# Recognition of IscA by a minibinder

The target was the Fe-S cluster assembly iron-binding protein IscA from Hamadaea.

Target sequence: MLAVTERAADAIRALTDAPQIPDGSGLRISSGEGAGTLQLSLVAAPADGDQILSSGDALLFLDSDATLLLDEKMIDATMTDGGEIQFVLADQELDR

Starting binder sequence: SRRSALVQFLAGLILIPIIEEFVKKNGKIIIFNVYPFTKEDLKNDPKALQRAKEILKDFPDEFKAIEKELN

In silico complex, binder last:
């Protein structure tokens, strides 16, 4: 299962708190162009069959491909002064 | 490493996620650099539009998608 850090949850909330964004909106990670690639979007609701991850009010949706690819991984985030957000998806350390 | 982009539209928000993929010895790291804009800012502020164009300089089809959305 994908682990979501508190900073990643905070970044998701920053995106979904924007004006005009519907309640229930979340960040969606899904298969992109080409095998084994991912893409990211902001959506008003999960698609049928999405895995739904929540951390407080932050919602993250994974399609079936992303669910498999992100198993045993972690998502973290940082935010810059310019309002950009960097999400990092990395393997959890193989230790212990 | 491999780079890709696919602009996303929701309500009055336009997201530009630049995806970077790095292969390390013990695994793969995926980074989403996310640049949020409002549709109003892109319509009304030439500096915001120029910034979006610079972010998407290597992805001209994605910038064309933004221009189509603004019209």

Every structure and outcome described here came from computational prediction, not from an experiment.

## The binder's three strands

Round 1 combined L10→I, G27→E and F32→L, and the variant underperformed the starting design in silico by a wide margin. On the binder's first strand, L10 had lain against target I21, L42 and V43, whereas isoleucine reached only L42. On the third strand, leucine at 32 kept the backbone hydrogen bond to target F87 but lost the ring's contacts with target Q39 and L40. E27 found no steady partner. Reduced nonpolar contact plausibly explained the loss.

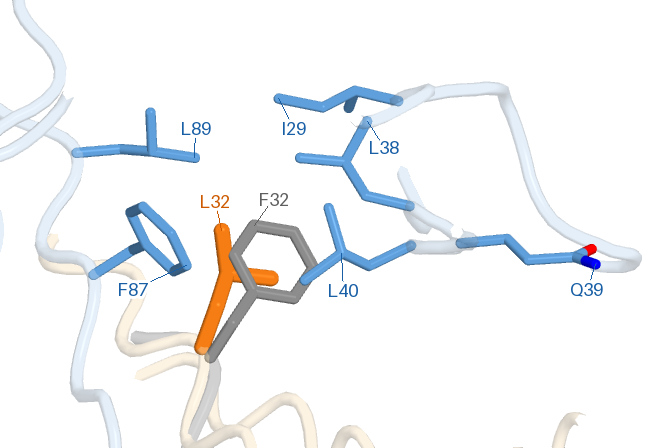
F32→L near target L38, Q39, L40, F87 and L89, with the old side chain gray, the new one orange and target residues blue. Here and below, any dashes link polar atoms that lie close in one sampled model; the discussion ignores those that don't recur across predictions.

In round 2, A11→G and I19→R together outperformed the starting design, and both were carried forward. Glycine loosened the contact with target Q20. On the second strand, arginine donated a hydrogen bond to the backbone of target L38, a residue that isoleucine had only brushed. Binder L10 also gained contact with target P22. Either change could have supplied the benefit.

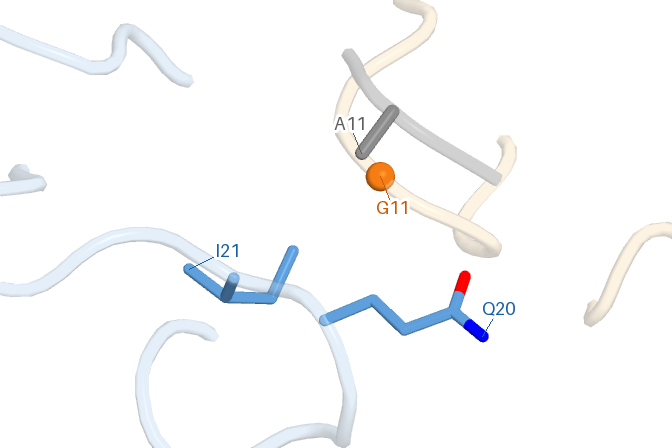
A11→G beside target Q20 and I21.

Round 3 introduced L10→I, Y35→F and R51→N, which greatly underperformed the best design so far. The variant could not be placed reliably on the target, so its contacts were unknown. Previously, binder Y35 had rested against target E84, while R51, on the second helix, formed a salt bridge with it. Neutral asparagine could not keep that charge pairing, but its share of the loss was unclear.

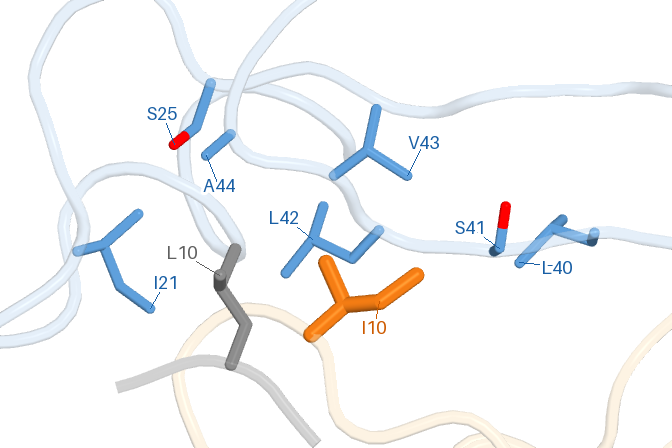
L10→I near target I21, L42 and V43, with the variant laid onto the earlier design's pose.

With L10→Y and I31→V, round 4 roughly matched the best design so far, and neither change was kept. Tyrosine preserved leucine's contacts with target I21, P22, L42 and V43, extended to target A44, and hydrogen-bonded to target S25 and the A44 backbone. Valine still met target Q86. Binder I30 and V34, however, lost side-chain contact with target L38 and I85 respectively, perhaps offsetting the gains.

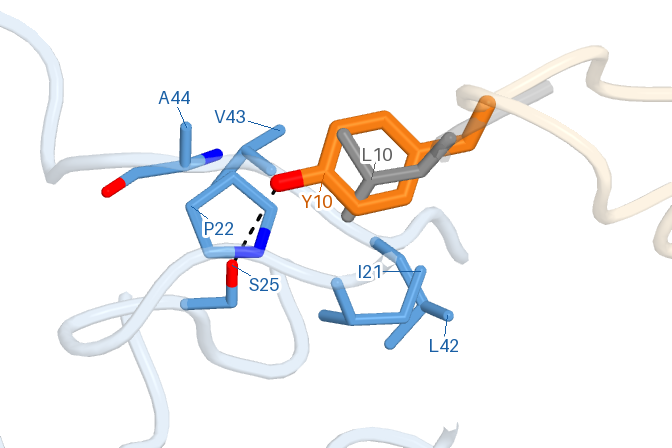
L10→Y among target I21, P22, S25, L42, V43 and A44.

The changes of round 5, R19→F, K28→N and V34→L, underperformed in silico. Phenylalanine lay against target T37 and L38 but could not supply arginine's hydrogen bond, and the shorter N28 lost lysine's bond to the backbone of target G36. Leucine at 34 exchanged target L40 and F87 for target L15. The cost could have come from the lost polar links, the altered packing or both.

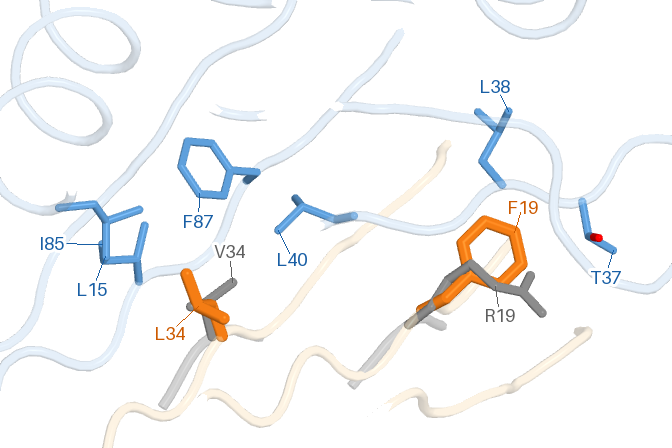
V34→L and R19→F with target L15, T37, L38, L40, I85 and F87.

Round 6 paired I31→V with Q50→E and came out about level, leaving the best design so far in place. Valine touched target Q86 as isoleucine had, suggesting that the extra methyl group mattered little. Binder position 50, on the second helix, had no lasting contact with the target in either form.

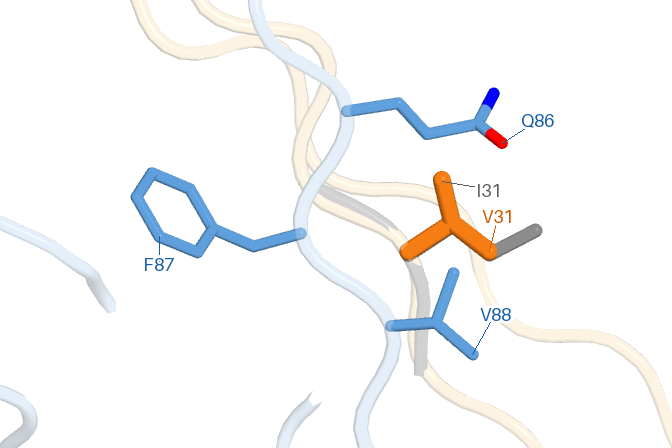
I31→V beside target Q86, F87 and V88.

## Around target I21, L38 and L42

L10→A and I29→F, made in round 7, underperformed heavily. Alanine's methyl group only grazed target I21, giving up leucine's hold on the nonpolar patch formed by target I21, P22, L42 and V43. Binder L13 lost its contact with I21 too. F29 scarcely reached target L89, so it seemed to offer nothing in return.

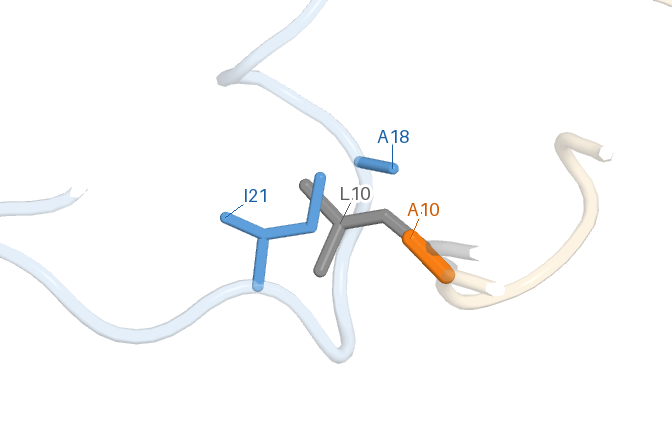
L10→A near target A18 and I21, with the old binder laid onto the new pose.

Round 8 brought R2→K, G11→D and R19→I, and the result far underperformed the best design so far. K2 and D11 made only glancing contact with target T37 and Q20 respectively, and isoleucine could not hydrogen-bond to the backbone of target L38. Binder L10 also slipped from target P22 and V43, so the damage may have extended beyond the changed positions.

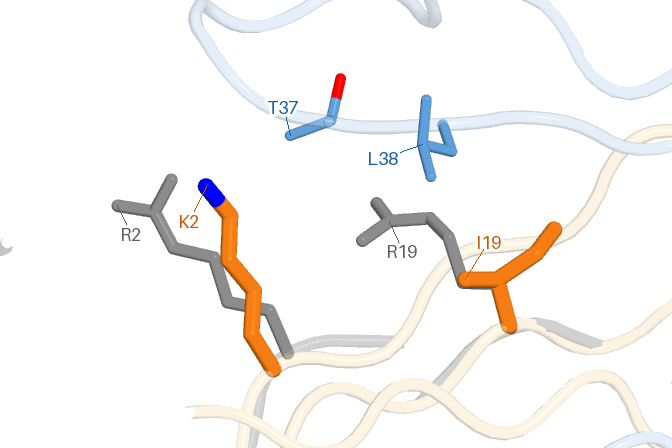
R19→I and R2→K near target T37 and L38.

In round 9, the binder changes L15→R, N26→H and I30→K underperformed severely. No dependable placement emerged. Binder I30 had sat against target L38 and L89, binder L15 had lightly touched target L15 and L42, and N26, in a loop, had skimmed target D91 and E93. Positive charges facing those leucines would probably be costly, since nonpolar neighbors cannot replace the water around a charged group.

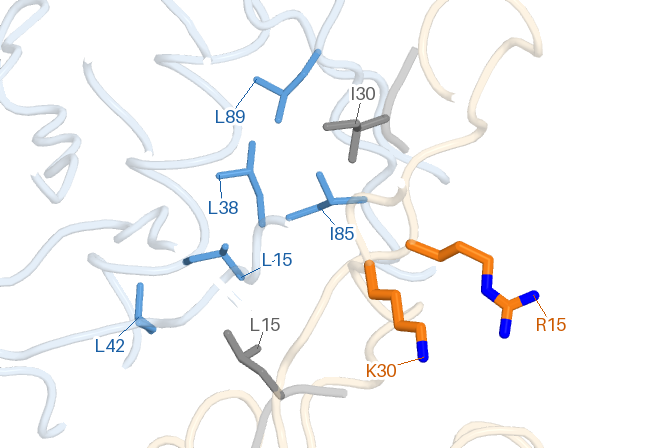
Binder I30→K and L15→R near target L15, L38, L42 and L89, with the variant laid onto the earlier design's pose.

Round 10 changed the binder by L10→F, L15→G and R51→V, and it too greatly underperformed in silico. Again the model could not settle on a complex. Glycine removed a nonpolar side chain and may have loosened the second strand, while valine could not form the salt bridge to target E84. Phenylalanine at 10 could not be judged separately.

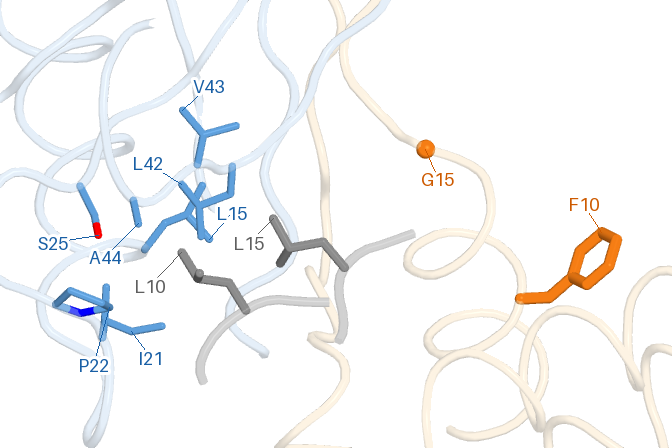
Binder L10→F and L15→G near target L15, I21, P22 and L42, with the variant laid onto the earlier design's pose.

## The surface around target L40 and F87

The binder of round 11, carrying L15→F, R19→Q and F32→I, underperformed by a large margin. F15 spread across target L15, L40, S41 and L42, and glutamine preserved the hydrogen bond to the backbone of target L38. Isoleucine at 32, however, kept target L40 while losing L38, Q39 and L89. The added contact on the second strand apparently did not make up for losses on the third.

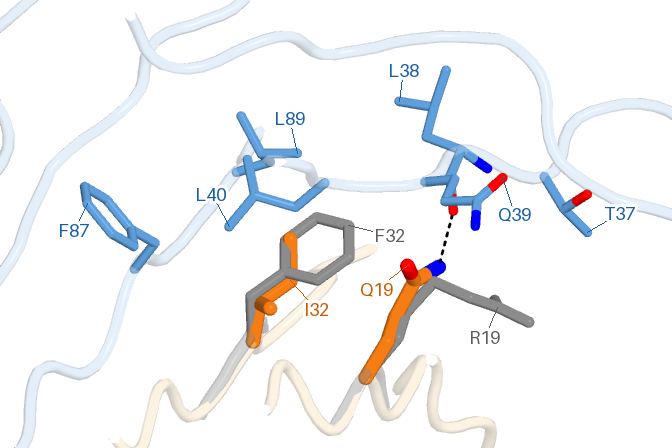
F32→I and R19→Q with target T37, L38, Q39, L40, F87 and L89.

Round 12 applied I31→T, F32→Y and V34→M, which strongly underperformed the best design so far. Threonine still met target Q86, and tyrosine added a hydrogen bond to the backbone of target L38. Yet methionine lost valine's contact with target L40, and binder I30 no longer nestled against target L38 and L89. The backbone bonds at 32 and 34 survived, pointing to side-chain fit as the likelier problem.

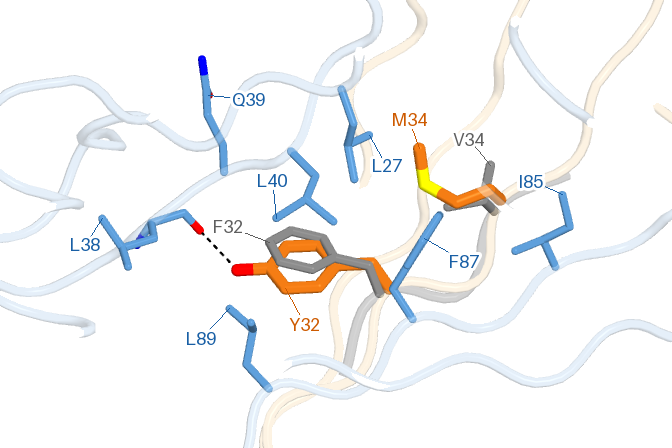
F32→Y and V34→M among target L38, L40, I85, F87 and L89.

Round 13 joined L10→Y, P17→I and A48→K and outperformed the best design so far in silico, so all three were carried forward. Tyrosine again hydrogen-bonded to target S25 and the backbone of target A44, while binder Q8 gained a bond to the backbone of target L42. I17 touched target L40 as proline had, and K48 made no steady contact. Because Y10 had brought no net gain in round 4, its contacts alone did not explain the result. Isoleucine generally suits a strand better than proline and may have helped, though its effect was not isolated.

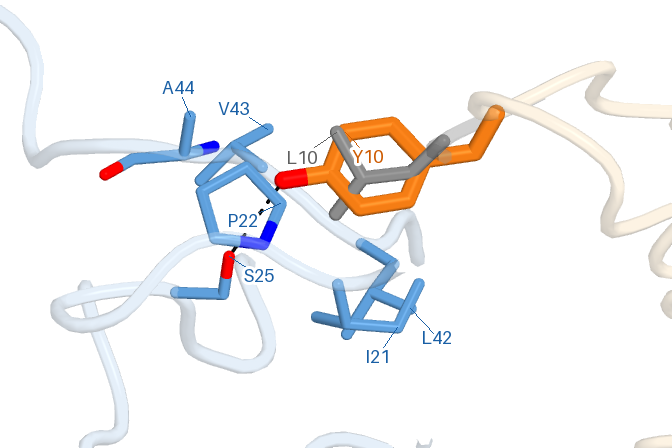
L10→Y with target I21, P22, S25, L42, V43 and A44.

F32→G and P36→R, in round 14, sharply underperformed the new best design so far. Glycine retained the backbone hydrogen bond to target F87 but had no side chain to cover target L38, Q39, L40 and L89. Arginine kept proline's contact with target L15 and lost target G83. The binder shifted, and Y10 lost its bond to target S25, suggesting that backbone pairing alone could not hold the original arrangement.

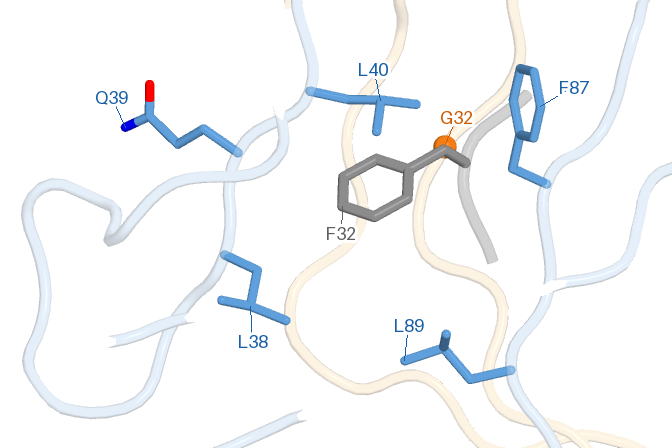
F32→G facing target L38, Q39, L40, F87 and L89.

Round 15 tested F32→Y, Y35→W and P36→I, a set that underperformed by far. Y32 hydrogen-bonded to the backbone of target L38 and W35 to target E84, but Y32 lost target Q39 and I36 lost target G83. As in round 12, binder I30 gave up its side-chain contact with target L89. The recurrence hinted that accommodating a hydroxyl at 32 disturbed the neighboring packing.

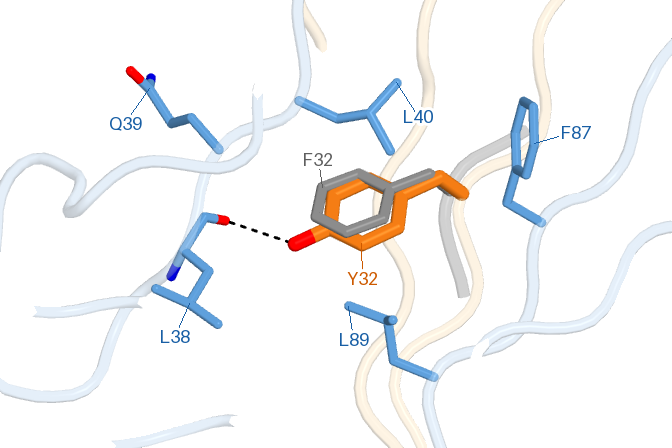
F32→Y beside target L38, Q39, L40, F87 and L89.

In round 16, Y10→V, F32→L and V34→G greatly underperformed in silico. Of tyrosine's partners, valine retained only target I21. Leucine at 32 touched target L40, F87 and L89 but missed L38 and Q39. Glycine kept the backbone bond to target I85 while losing target L15 and F87. Shrinking all three side chains probably left too much nonpolar surface uncovered.

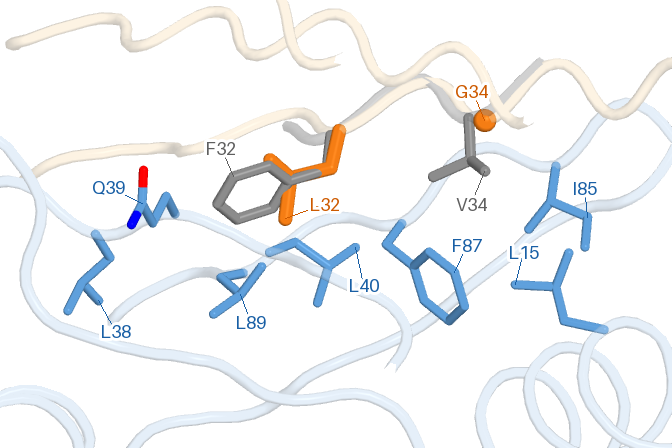
F32→L and V34→G with target L15, L38, L40, I85, F87 and L89.

## The rim at target S25, G36 and E84

Round 17 made Y10→P, I29→T and A65→E and performed about as well as the best design so far, without replacing it. Proline lost tyrosine's hydrogen bonds but still touched both target I21 and L42. T29 remained at the fringe, near target V88 and L89, and E65, on the third helix, had no steady partner. Spanning I21 and L42 may therefore have mattered more at binder position 10 than size or hydrogen bonding.

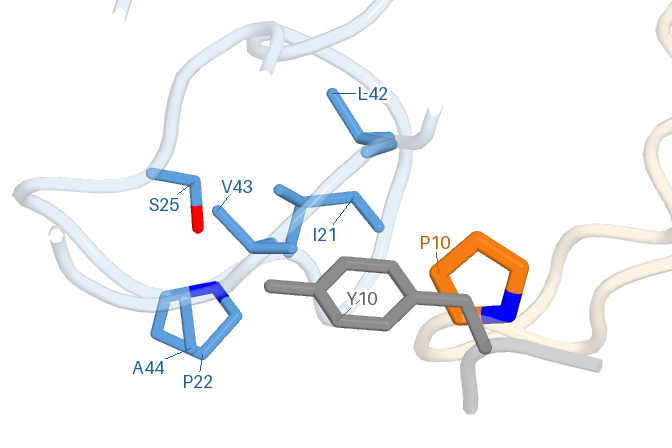
Y10→P near target I21, P22, S25, L42, V43 and A44.

R19→A, K28→N and R51→M left round 18 roughly even with the best design so far and were not adopted. Alanine gave up the hydrogen bond to the backbone of target L38, methionine gave up the salt bridge to target E84, and position 28 stayed peripheral. These polar links seemed dispensable in this design, perhaps because water competed for the same groups.

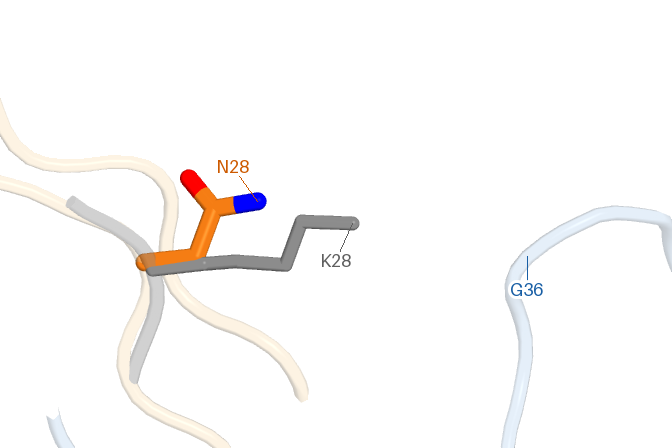
K28→N near target G36.

## The complete interface

The best design overall came from round 13. It carried L10→Y, A11→G, P17→I, I19→R and A48→K, far outperformed the starting design in silico, and had a confidently predicted interface.

Final binder sequence: SRRSALVQFYGGLILIIIREEFVKKNGKIIIFNVYPFTKEDLKNDPKKLQRAKEILKDFPDEFKAIEKELN

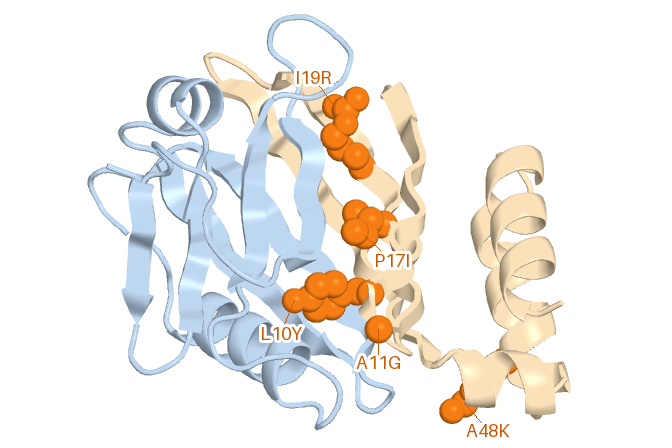
The whole final complex, with the target pale blue, the binder pale orange and the side chains that differ from the start as orange spheres.

The predictions favored a binder whose third strand paired with the backbone of target L89, F87 and I85 through I30, F32 and V34, with nonpolar side chains covering the adjoining surface. Phenylalanine at 32 and compact valine at 34 appeared to fit best. Every variant that replaced either underperformed, although each also carried other changes.

At binder position 10, they favored a side chain touching both target I21 and L42, as leucine, tyrosine and proline did and alanine, valine and isoleucine did not. The best second strand offered L15 to target L42 and I17 to target L40. G11 and R19 arrived together in an improvement, but the polar links of R19 and R51 could later be spared, and position 31 accepted valine as readily as isoleucine.

The predictions argued against placing charges opposite the target's leucines, cutting central side chains down to glycine or alanine, and accepting an extra hydrogen bond at the expense of nonpolar fit along the third strand.